Designing a minibinder against a bacterial helix-hairpin-helix domain-containing protein

A tyrosine on one of the target's strands was the most distinctive residue of the site, its ring surrounded by side chains from a loop and two helices of the starting binder. The target was a bacterial helix-hairpin-helix domain-containing protein, and the binder a helical miniprotein of 70 residues. All complexes described here were modelled, and all binding outcomes were predicted from those models rather than measured.

Target sequence: MLYLYKKTGELLEVVSQHGEGIKMCQNSEEEVIYADEEDLVPQLDATNEKIRTEERLTAELKAEGADPAKPTARESFPIDTRININTASARQIADHLPGVGLKTARDIKDLQTSCSGERFQNLEQLKAIKRVDWETIFEENLVRVN

Starting binder sequence: SSPAARRAAYIARLSREERIARIYELYYELRDRVRRPGELERFTRKLMDAGDYASGLDFLMELRERLDAS

Folding the sequences together gives this model.
Amino acid sequence: MLYLYKKTGELLEVVSQHGEGIKMCQNSEEEVIYADEEDLVPQLDATNEKIRTEERLTAELKAEGADPAKPTARESFPIDTRININTASARQIADHLPGVGLKTARDIKDLQTSCSGERFQNLEQLKAIKRVDWETIFEENLVRVN
Amino acid sequence: SSPAARRAAYIARLSREERIARIYELYYELRDRVRRPGELERFTRKLMDAGDYASGLDFLMELRERLDAS
């Protein structure tokens, strides 16, 4: 099945799917293109005439699809692997923190609502939930409040 | 076995923490090799924020495989 990629006009084949609507795709030159599913328009009529037209346009545009905005080292958006305890869902907390199941994670979110501004202001407030080994979690730098 | 099946088997043996560590390593390797590094960061962040580390690692591993094959 071919899709029209809205951002470039390329005809893409979806070769695999991942979470969050992410599609791994290839163009006619087997160049890999990862895309949001919302940017892919199914070809309702993939006739040879339409395909040949899109292939011609794609060939004319293929050379210069570079992303010009590379972040500098200081402007990089690093992936912070610490979980933000204030913004995470109970499921995310349970998936990130060792020894914390979904029931305990819900207790953490309930505790959060009782804090000033419905936010943990510091990590020590988490210690009210005593069945969790917070010393290990803090030592391993797995959680943040900001 | 297919590459997808080999990746799934590899990822299944990893702990959550190991998946996160591999995601971090692969992201920084790949951002200098891809055409659209800003989009790579956005997609990786989406998967990390959802807590979907298996899918995040699978995505980056597949991307590397396809870049290496090109």
């Amino acid at each position: 099945m071919l899709y029209l990629y809205k951002k470039t006009g390329e005809l893409l084949e979806v070769v695999s799917q991942h979470g969050e609507g992410i599609k791994m795709c290839q163009n006619s030159e087997e160049e890999v293109i990862y895309a949001d599913e919302e940017d892919l328009v199914p070809q309702l009529d993939a006739t040879n005439e339409k395909i040949r037209t899109e292939e011609r346009l794609t060939a004319e545009l293929k050379a210069e699809g570079a992303d010009p905005a590379k972040p500098t080292a200081r402007e990089s958006f690093p992936i912070d692997t610490r979980i933000n305890i204030n913004t995470a869902s109970a499921r995310q907390i349970a998936d990130h923190l060792p020894g914390v199941g979904l029931k305990t994670a819900r207790d953490i979110k309930d505790l959060q609502t009782s804090c000033s501004g419905e936010r943990f202001q510091n990590l020590e407030q988490l210690k009210a939930i005593k069945r969790v080994d917070w010393e290990t979690i803090f030592e391993e730098n797995l959680v943040r409040v900001n | 076995s297919s590459p997808a099946a080999r990746r799934a088997a590899y990822i299944a043996r990893l702990s959550r923490e190991e998946r996160i560590a591999r995601i971090y390593e692969l992201y920084y390797e790949l951002r200098d090799r891809v055409r659209r590094p800003g989009e790579l960061e956005r997609f990786t962040r989406k998967l990390m924020d959802a807590g979907d580390y298996a899918s995040g690692l699978d995505f980056l591993m597949e991307l590397r495989e396809r870049l290496d094959a090109s």

That tyrosine, Tyr34, formed a largely nonpolar patch with the target's Ile22, Met24 and Val32, bordered by charged residues such as Lys7, Glu31 and Asp36. The binder's third and fourth helices covered this surface, while its second and third reached a target loop at Ile79. Each trial introduced mutations into the best design so far and was compared with it.

1. Tyr53→His on the binder raised predicted binding over the starting design. Neither side chain, at this position in the fourth helix, held a lasting contact with the target. The binder settled into a different orientation, so the benefit may have been indirect, but the contacts did not explain it. His53 was carried forward.

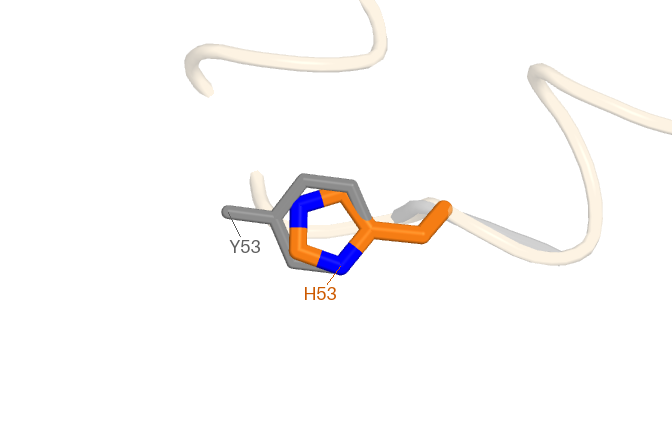
Tyr53→His, with the old binder laid onto the new pose, the old side chain gray and the new one orange; target residues, blue in these close-ups, are too distant to appear. Here and below, any dashes link polar atoms that lie close in one sampled model; only those that persist from model to model count as bonds in the text.

2. Introduced into the binder, Arg42→Gln severely compromised the predicted affinity. From the third helix, Arg42 had formed a salt bridge with the target's Asp36, despite lying near the like charge of the target's Lys7. With glutamine, the binder could not be placed reliably. The attraction to Asp36 apparently mattered more than any repulsion from Lys7, and arginine was retained.

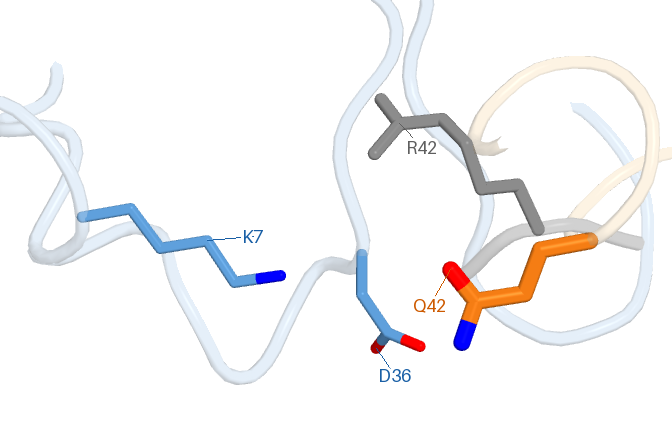
Arg42→Gln, shown with the target's Lys7 and Asp36.

3. The computed affinity of the Glu25→Asp/Arg42→Tyr/Glu62→Asp variant came out far behind the best design so far. Tyr42 only grazed the target's Asp36, Pro71 and Arg74, and the salt bridge was gone. Asp62, in the fourth helix, kept the hydrogen bonds to the target's Ser16 and His18, while position 25 stayed out of contact. The binder also moved, its Arg35 losing the target's Glu10 and its Arg36 losing Tyr5 but pairing with Glu31. Removal of the charge at 42 was a plausible cause, given trial 2, although the mutations could not be separated here. None was kept.

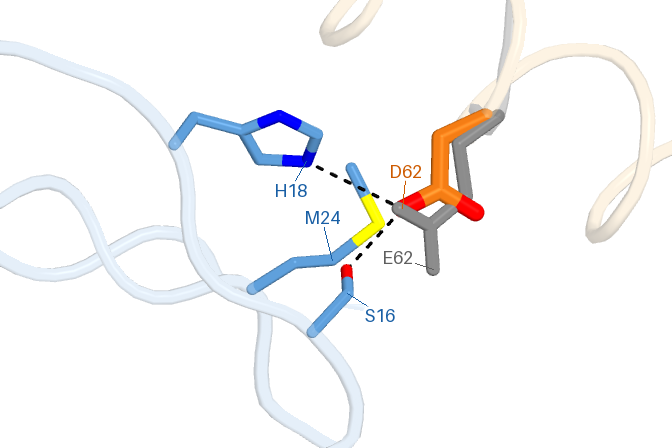
Glu62→Asp near the target's Ser16, His18 and Met24, with the old binder laid onto the new pose.

4. Leu47→Ile in the binder was expected to lower affinity for the target sharply. Leu47, in the third helix, had rested against the target's Gly19, Glu20 and Ile22, and the variant yielded no trustworthy complex. Isoleucine is as hydrophobic as leucine but branches closer to the backbone, which may have suited both this surface and the helix less well. Leucine stayed.

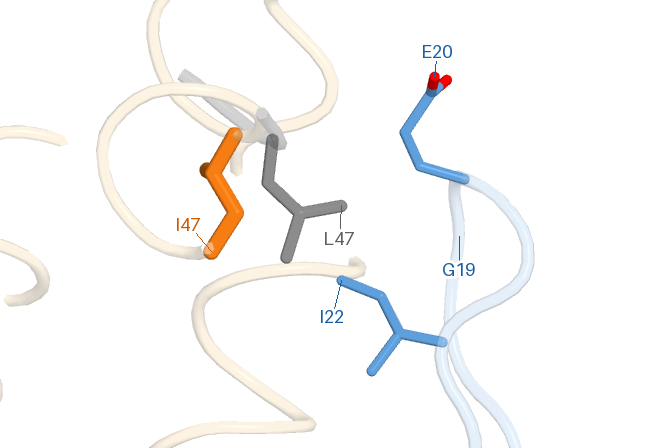
Leu47→Ile near the target's Gly19, Glu20 and Ile22, with the variant laid onto the earlier design's pose.

5. The prediction was that Ala21→Glu weakened binding. Neither residue at this position in the second helix engaged the target consistently, although the binder's placement changed. The contacts offered no explanation, and the mutation was discarded.

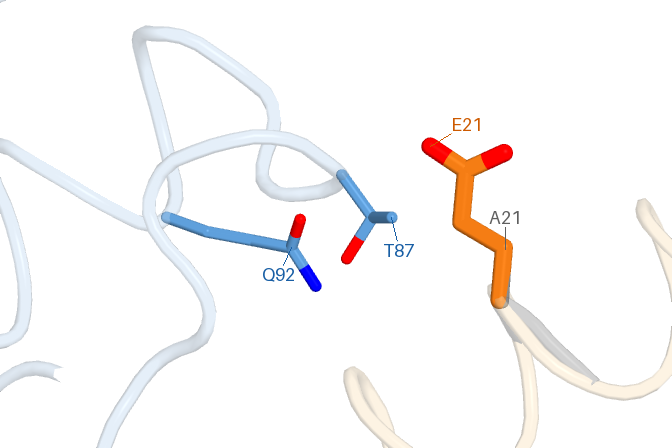
Ala21→Glu with the target's Thr87 and Gln92, the old binder laid onto the new pose.

6. According to the prediction, Arg36→Gln made the binder better at holding the target. Arg36, in the loop before the third helix, had hydrogen-bonded to the target's Tyr5 and Tyr34, with the Tyr34 bonds involving backbone atoms. Glutamine gave up Tyr5, preserved the bonds to Tyr34 and also lay against the target's Ile33. As the binder repositioned, its Arg35 reached Ile33 too, while its Val34 and Leu67 loosened from the target's Tyr34 and Val32, respectively. The shorter, neutral side chain perhaps let the loop sit more comfortably along the strand. Gln36 was carried forward.

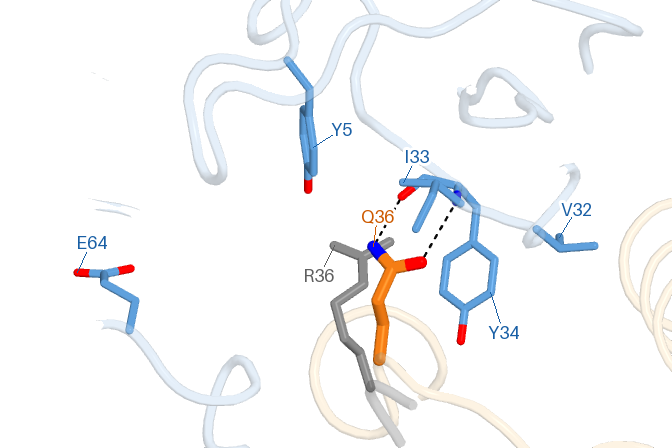
Arg36→Gln among the target's Tyr5, Val32, Ile33 and Tyr34.

7. With Val34→Tyr/Arg35→Glu/Glu62→His on the binder, predicted binding fell steeply. No dependable complex emerged, leaving only the former contacts as evidence. Arg35 had formed salt bridges with the target's Glu10 and Glu31, which a glutamate would tend to repel. Glu62 had hydrogen-bonded to the target's Ser16 and His18, and Val34 had lightly brushed the target's Tyr34. The charge reversal was a reasonable suspect, but any of the mutations could have contributed, and all were dropped.

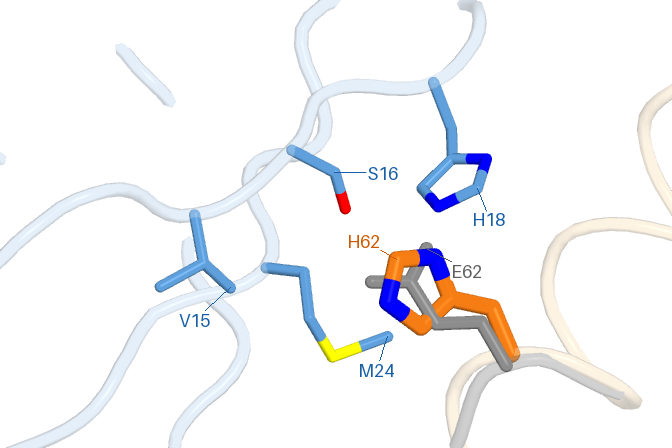
Glu62→His near the target's Val15, Ser16, His18 and Met24, with the variant laid onto the earlier design's pose.

8. Introduced together, Phe43→Leu/Gly56→Ala/Arg66→Phe improved the predicted affinity. Leu43, in the third helix, covered the same target residues as phenylalanine had: Ile22, Tyr34, Ala35 and Asp36. Phe66, in the fourth, kept arginine's contacts with the target's Val15, Met24 and Val32 and added Gln26, placing an uncharged ring on a mostly nonpolar surface. Ala56 made no persistent contact, though alanine generally stabilizes a helix relative to glycine.

The binder shifted, so that its Gln36 bonded to the target's Tyr5, its Val34 regained Tyr34 and its Glu39 leaned against Lys7, away from the like-charged Asp36. Its Tyr24 left the target's Ile79. No single mutation could be credited, and all three were carried forward.

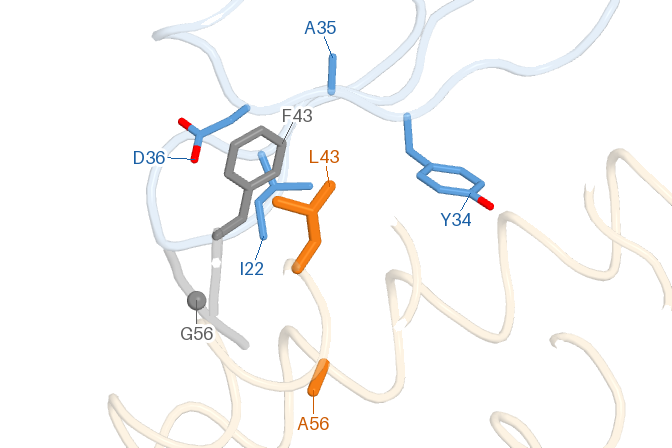
Phe43→Leu and Gly56→Ala, shown with the target's Ile22, Tyr34, Ala35 and Asp36.

9. The modelled affinity of the Lys46→Arg variant came out about even with the best design so far. Lys46, in the third helix, had hydrogen-bonded to the backbone of the target's Glu20 and formed salt bridges with Asp36 and Glu38. Arginine kept the Glu20 bond and the Asp36 bridge but lost Glu38, and the binder's Ser55 lost its bond to the target's Gly19. Either positive side chain seemed adequate, and lysine remained.

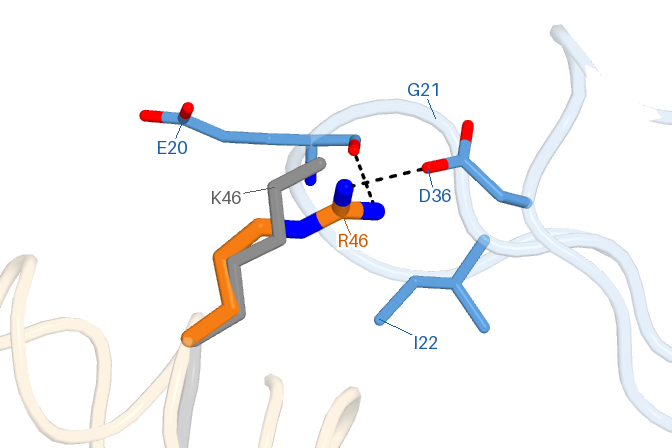
Lys46→Arg near the target's Glu20, Ile22 and Asp36, with the old binder laid onto the new pose.

10. Ile20→Met/Gln36→Glu/Arg45→Ala in the binder was expected to reduce affinity greatly. Glu36 still bonded to the target's Tyr5 and, through backbone, to Tyr34. Unlike glutamine, however, its side chain could not donate a hydrogen bond to the Tyr34 backbone, and it no longer nestled against Ile33 and Tyr34. Ala45, in the third helix, lacked arginine's bond to the backbone of the target's Glu75, while position 20 remained out of contact. The binder moved, and its Lys46 parted from the target's Glu20. The lost hydrogen-bond donors may have been responsible, but no mutation was isolated and none was retained.

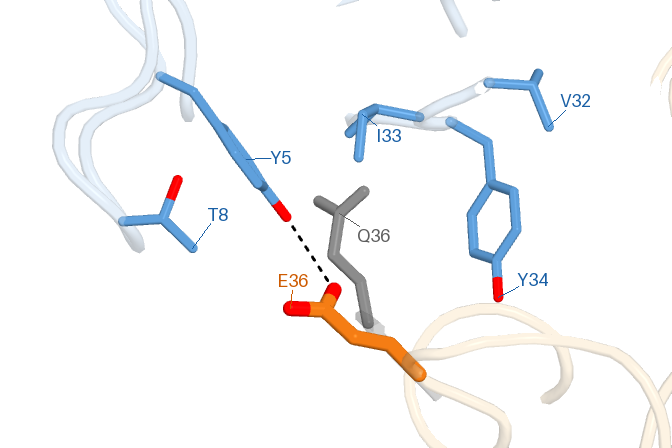
Gln36→Glu, shown with the target's Tyr5, Ile33 and Tyr34.

11. The model suggested that Tyr27→Met weakened binding. Tyr27, in the second helix, had lain against the target's Phe77 and Pro78, whereas methionine found no stable partner. The binder shifted and lost other contacts, including the bond from its Lys46 to the target's Glu20. An aromatic ring stacks well with phenylalanine and proline, and probably helped to anchor this edge of the interface. Tyrosine was kept.

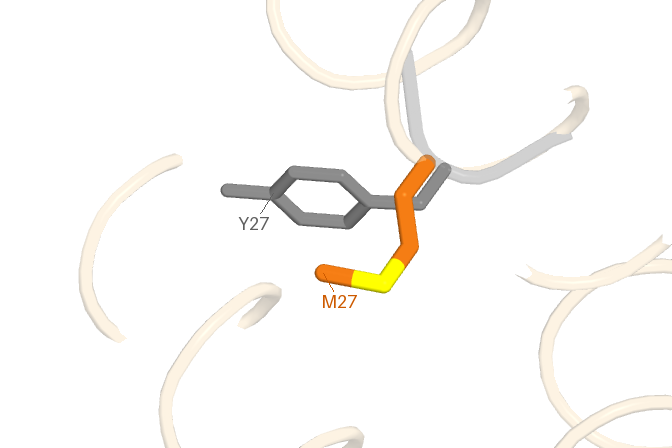
Tyr27→Met, with the old binder laid onto the new pose and no target residue close enough to be drawn.

12. According to the prediction, Leu47→Ile, now made in the design from trial 8, left the binder much worse at holding the target. This time a complex was obtained, in which Ile47 touched the target's Glu20 and Ile22 but not Gly19. The binder's Gln36 also lost the target's Ile33 and its bond to the Tyr34 backbone. Together with trial 4, this suggested that side-chain shape mattered at position 47, beyond hydrophobicity alone. Leucine again stayed.

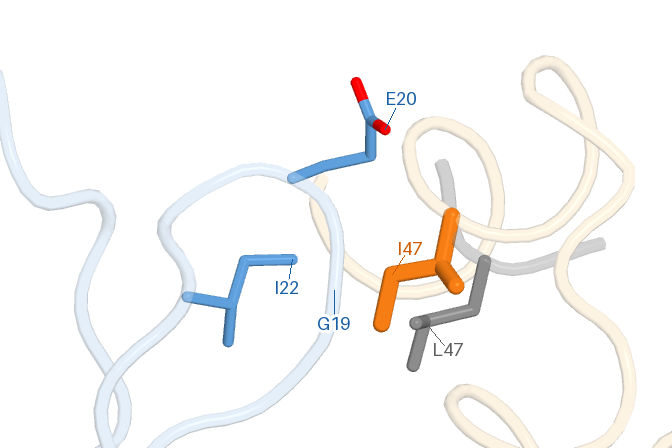
Leu47→Ile, shown with the target's Gly19, Glu20 and Ile22.

13. Glu41→Asp on the binder left predicted binding essentially flat. From the third helix, Glu41 had reached the target's Pro71, Ser76 and Pro78, which the shorter aspartate no longer did. These contacts evidently contributed little, and the mutation was not adopted.

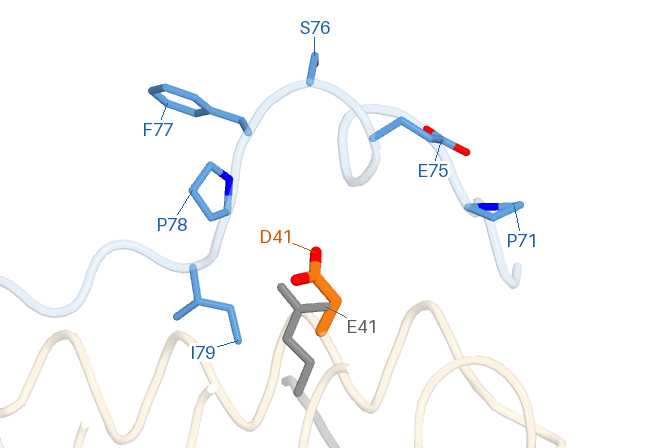
Glu41→Asp beside the target's Pro71, Ser76 and Pro78.

14. Introduced into the binder, Gly38→Asp roughly conserved the predicted affinity. Gly38, early in the third helix, had only skimmed the target's Pro68, Ala69 and Pro71, and aspartate established no regular contact. The position appeared peripheral, and glycine remained.

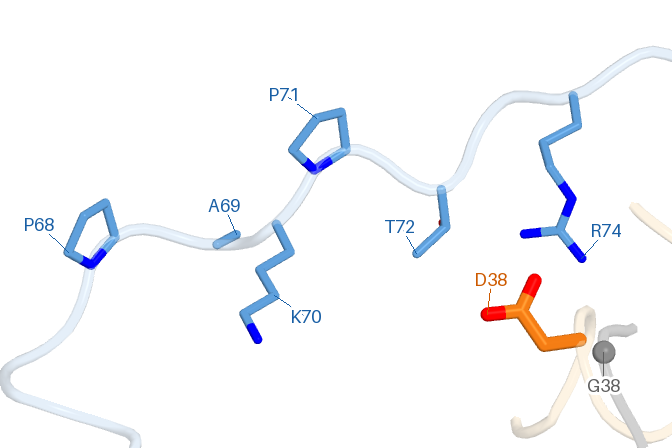
Gly38→Asp beside the target's Pro68, Ala69 and Pro71.

15. The computed affinity of the Lys46→Met variant fell far behind the best design so far, and its position on the target became uncertain. Methionine resembles the aliphatic stem of lysine but lacks the charged amino group that had engaged the target's Asp36, Glu38 and Glu20 backbone. Since arginine had been tolerated, the requirement was probably for a positively charged hydrogen-bond donor. Lysine was retained.

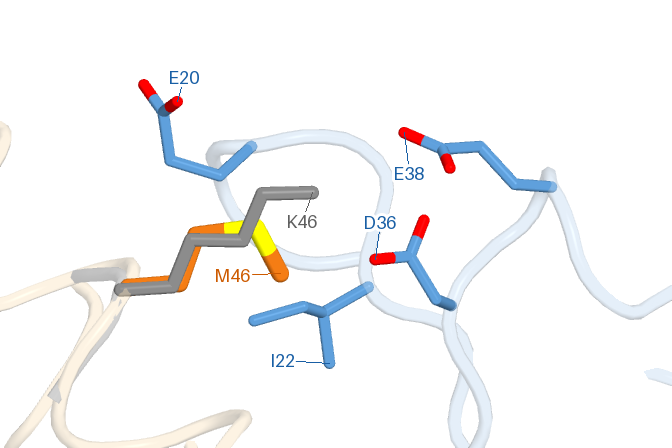
Lys46→Met near the target's Glu20, Asp36 and Glu38, with the variant laid onto the earlier design's pose.

16. Glu17→Asp in the binder was expected to leave affinity largely intact. This conservative exchange in the second helix preserved the charge, and neither residue had a sustained contact with the target. It was not carried forward.

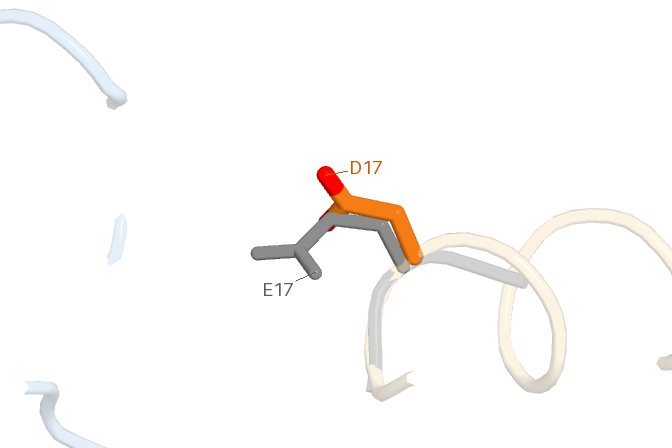
Glu17→Asp, with the old binder laid onto the new pose and no target residue near enough to show.

17. The calculation indicated that Arg35→Gln weakened binding. The loop arginine had bridged the target's Glu10 and Glu31 and rested on Ile33, whereas glutamine made only glancing contact with Glu31. The binder's neighbouring Val34, Gln36 and Glu39 lost contacts as well. The positive charge probably helped to hold the whole loop in place, consistent with trial 7, and arginine stayed.

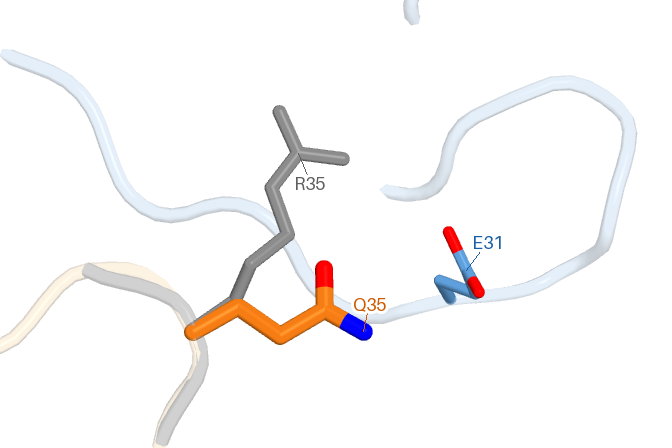
Arg35→Gln near the target's Glu31, with the old binder laid onto the new pose.

18. According to the prediction, Glu62→Asp made the binder worse at holding the target. Aspartate preserved the hydrogen bonds to the target's Ser16 and His18 and the contact with Met24, and pressed against His18, but the binder's Ser55 lost its bond to the Gly19 backbone. Reaching the same partners with a shorter side chain may have displaced the fourth helix slightly. The mutation, which may also have contributed in trial 3, was discarded.

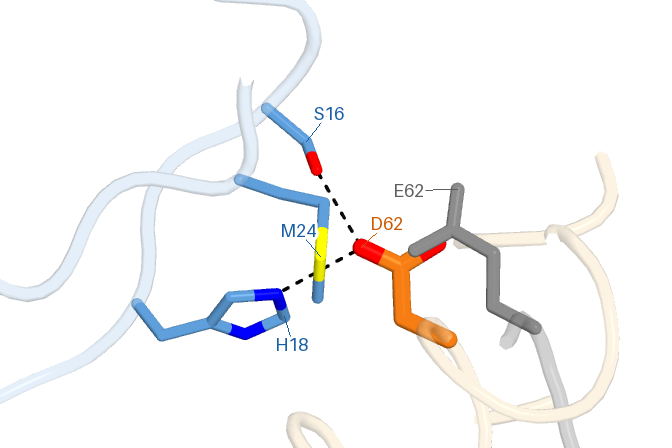
Glu62→Asp, shown with the target's Ser16, His18 and Met24.

The best design overall was that of trial 8, carrying Arg36→Gln/Phe43→Leu/Tyr53→His/Gly56→Ala/Arg66→Phe. It was predicted to bind far better than the starting design, with a confidently modelled interface.

Final binder sequence: SSPAARRAAYIARLSREERIARIYELYYELRDRVRQPGELERLTRKLMDAGDHASALDFLMELREFLDAS

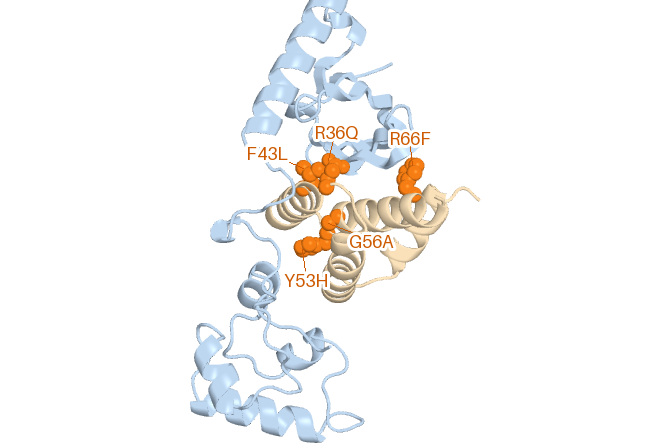
The final complex, with the target pale blue, the binder pale orange and the side chains that differ from the start shown as orange spheres.

For this target, the predictions favored a nonpolar centre with a well-matched polar rim. The binder's Leu40, Leu43, Phe59, Leu63 and Phe66 covered the patch formed by the target's Ile22, Met24, Val32 and Tyr34, although Leu43 and Phe66 were assessed only together, alongside Ala56. Leucine was preferred at binder position 47, against the target's Gly19, Glu20 and Ile22, and tyrosine at 27, against Phe77 and Pro78. Around the rim, the models favored positive side chains at 35, facing the target's Glu10 and Glu31, and at 42 and 46, facing Asp36. They also favored neutral glutamine at 36, along the Tyr34 backbone, and glutamate at 62, reaching Ser16 and His18. Histidine at 53 helped for reasons the contacts did not reveal, while positions 17, 38 and 41 tolerated aspartate. The predictions argued against removing the positive charges, introducing isoleucine at 47, replacing the ring at 27 with methionine, shortening the acid at 62 or placing glutamate at 21.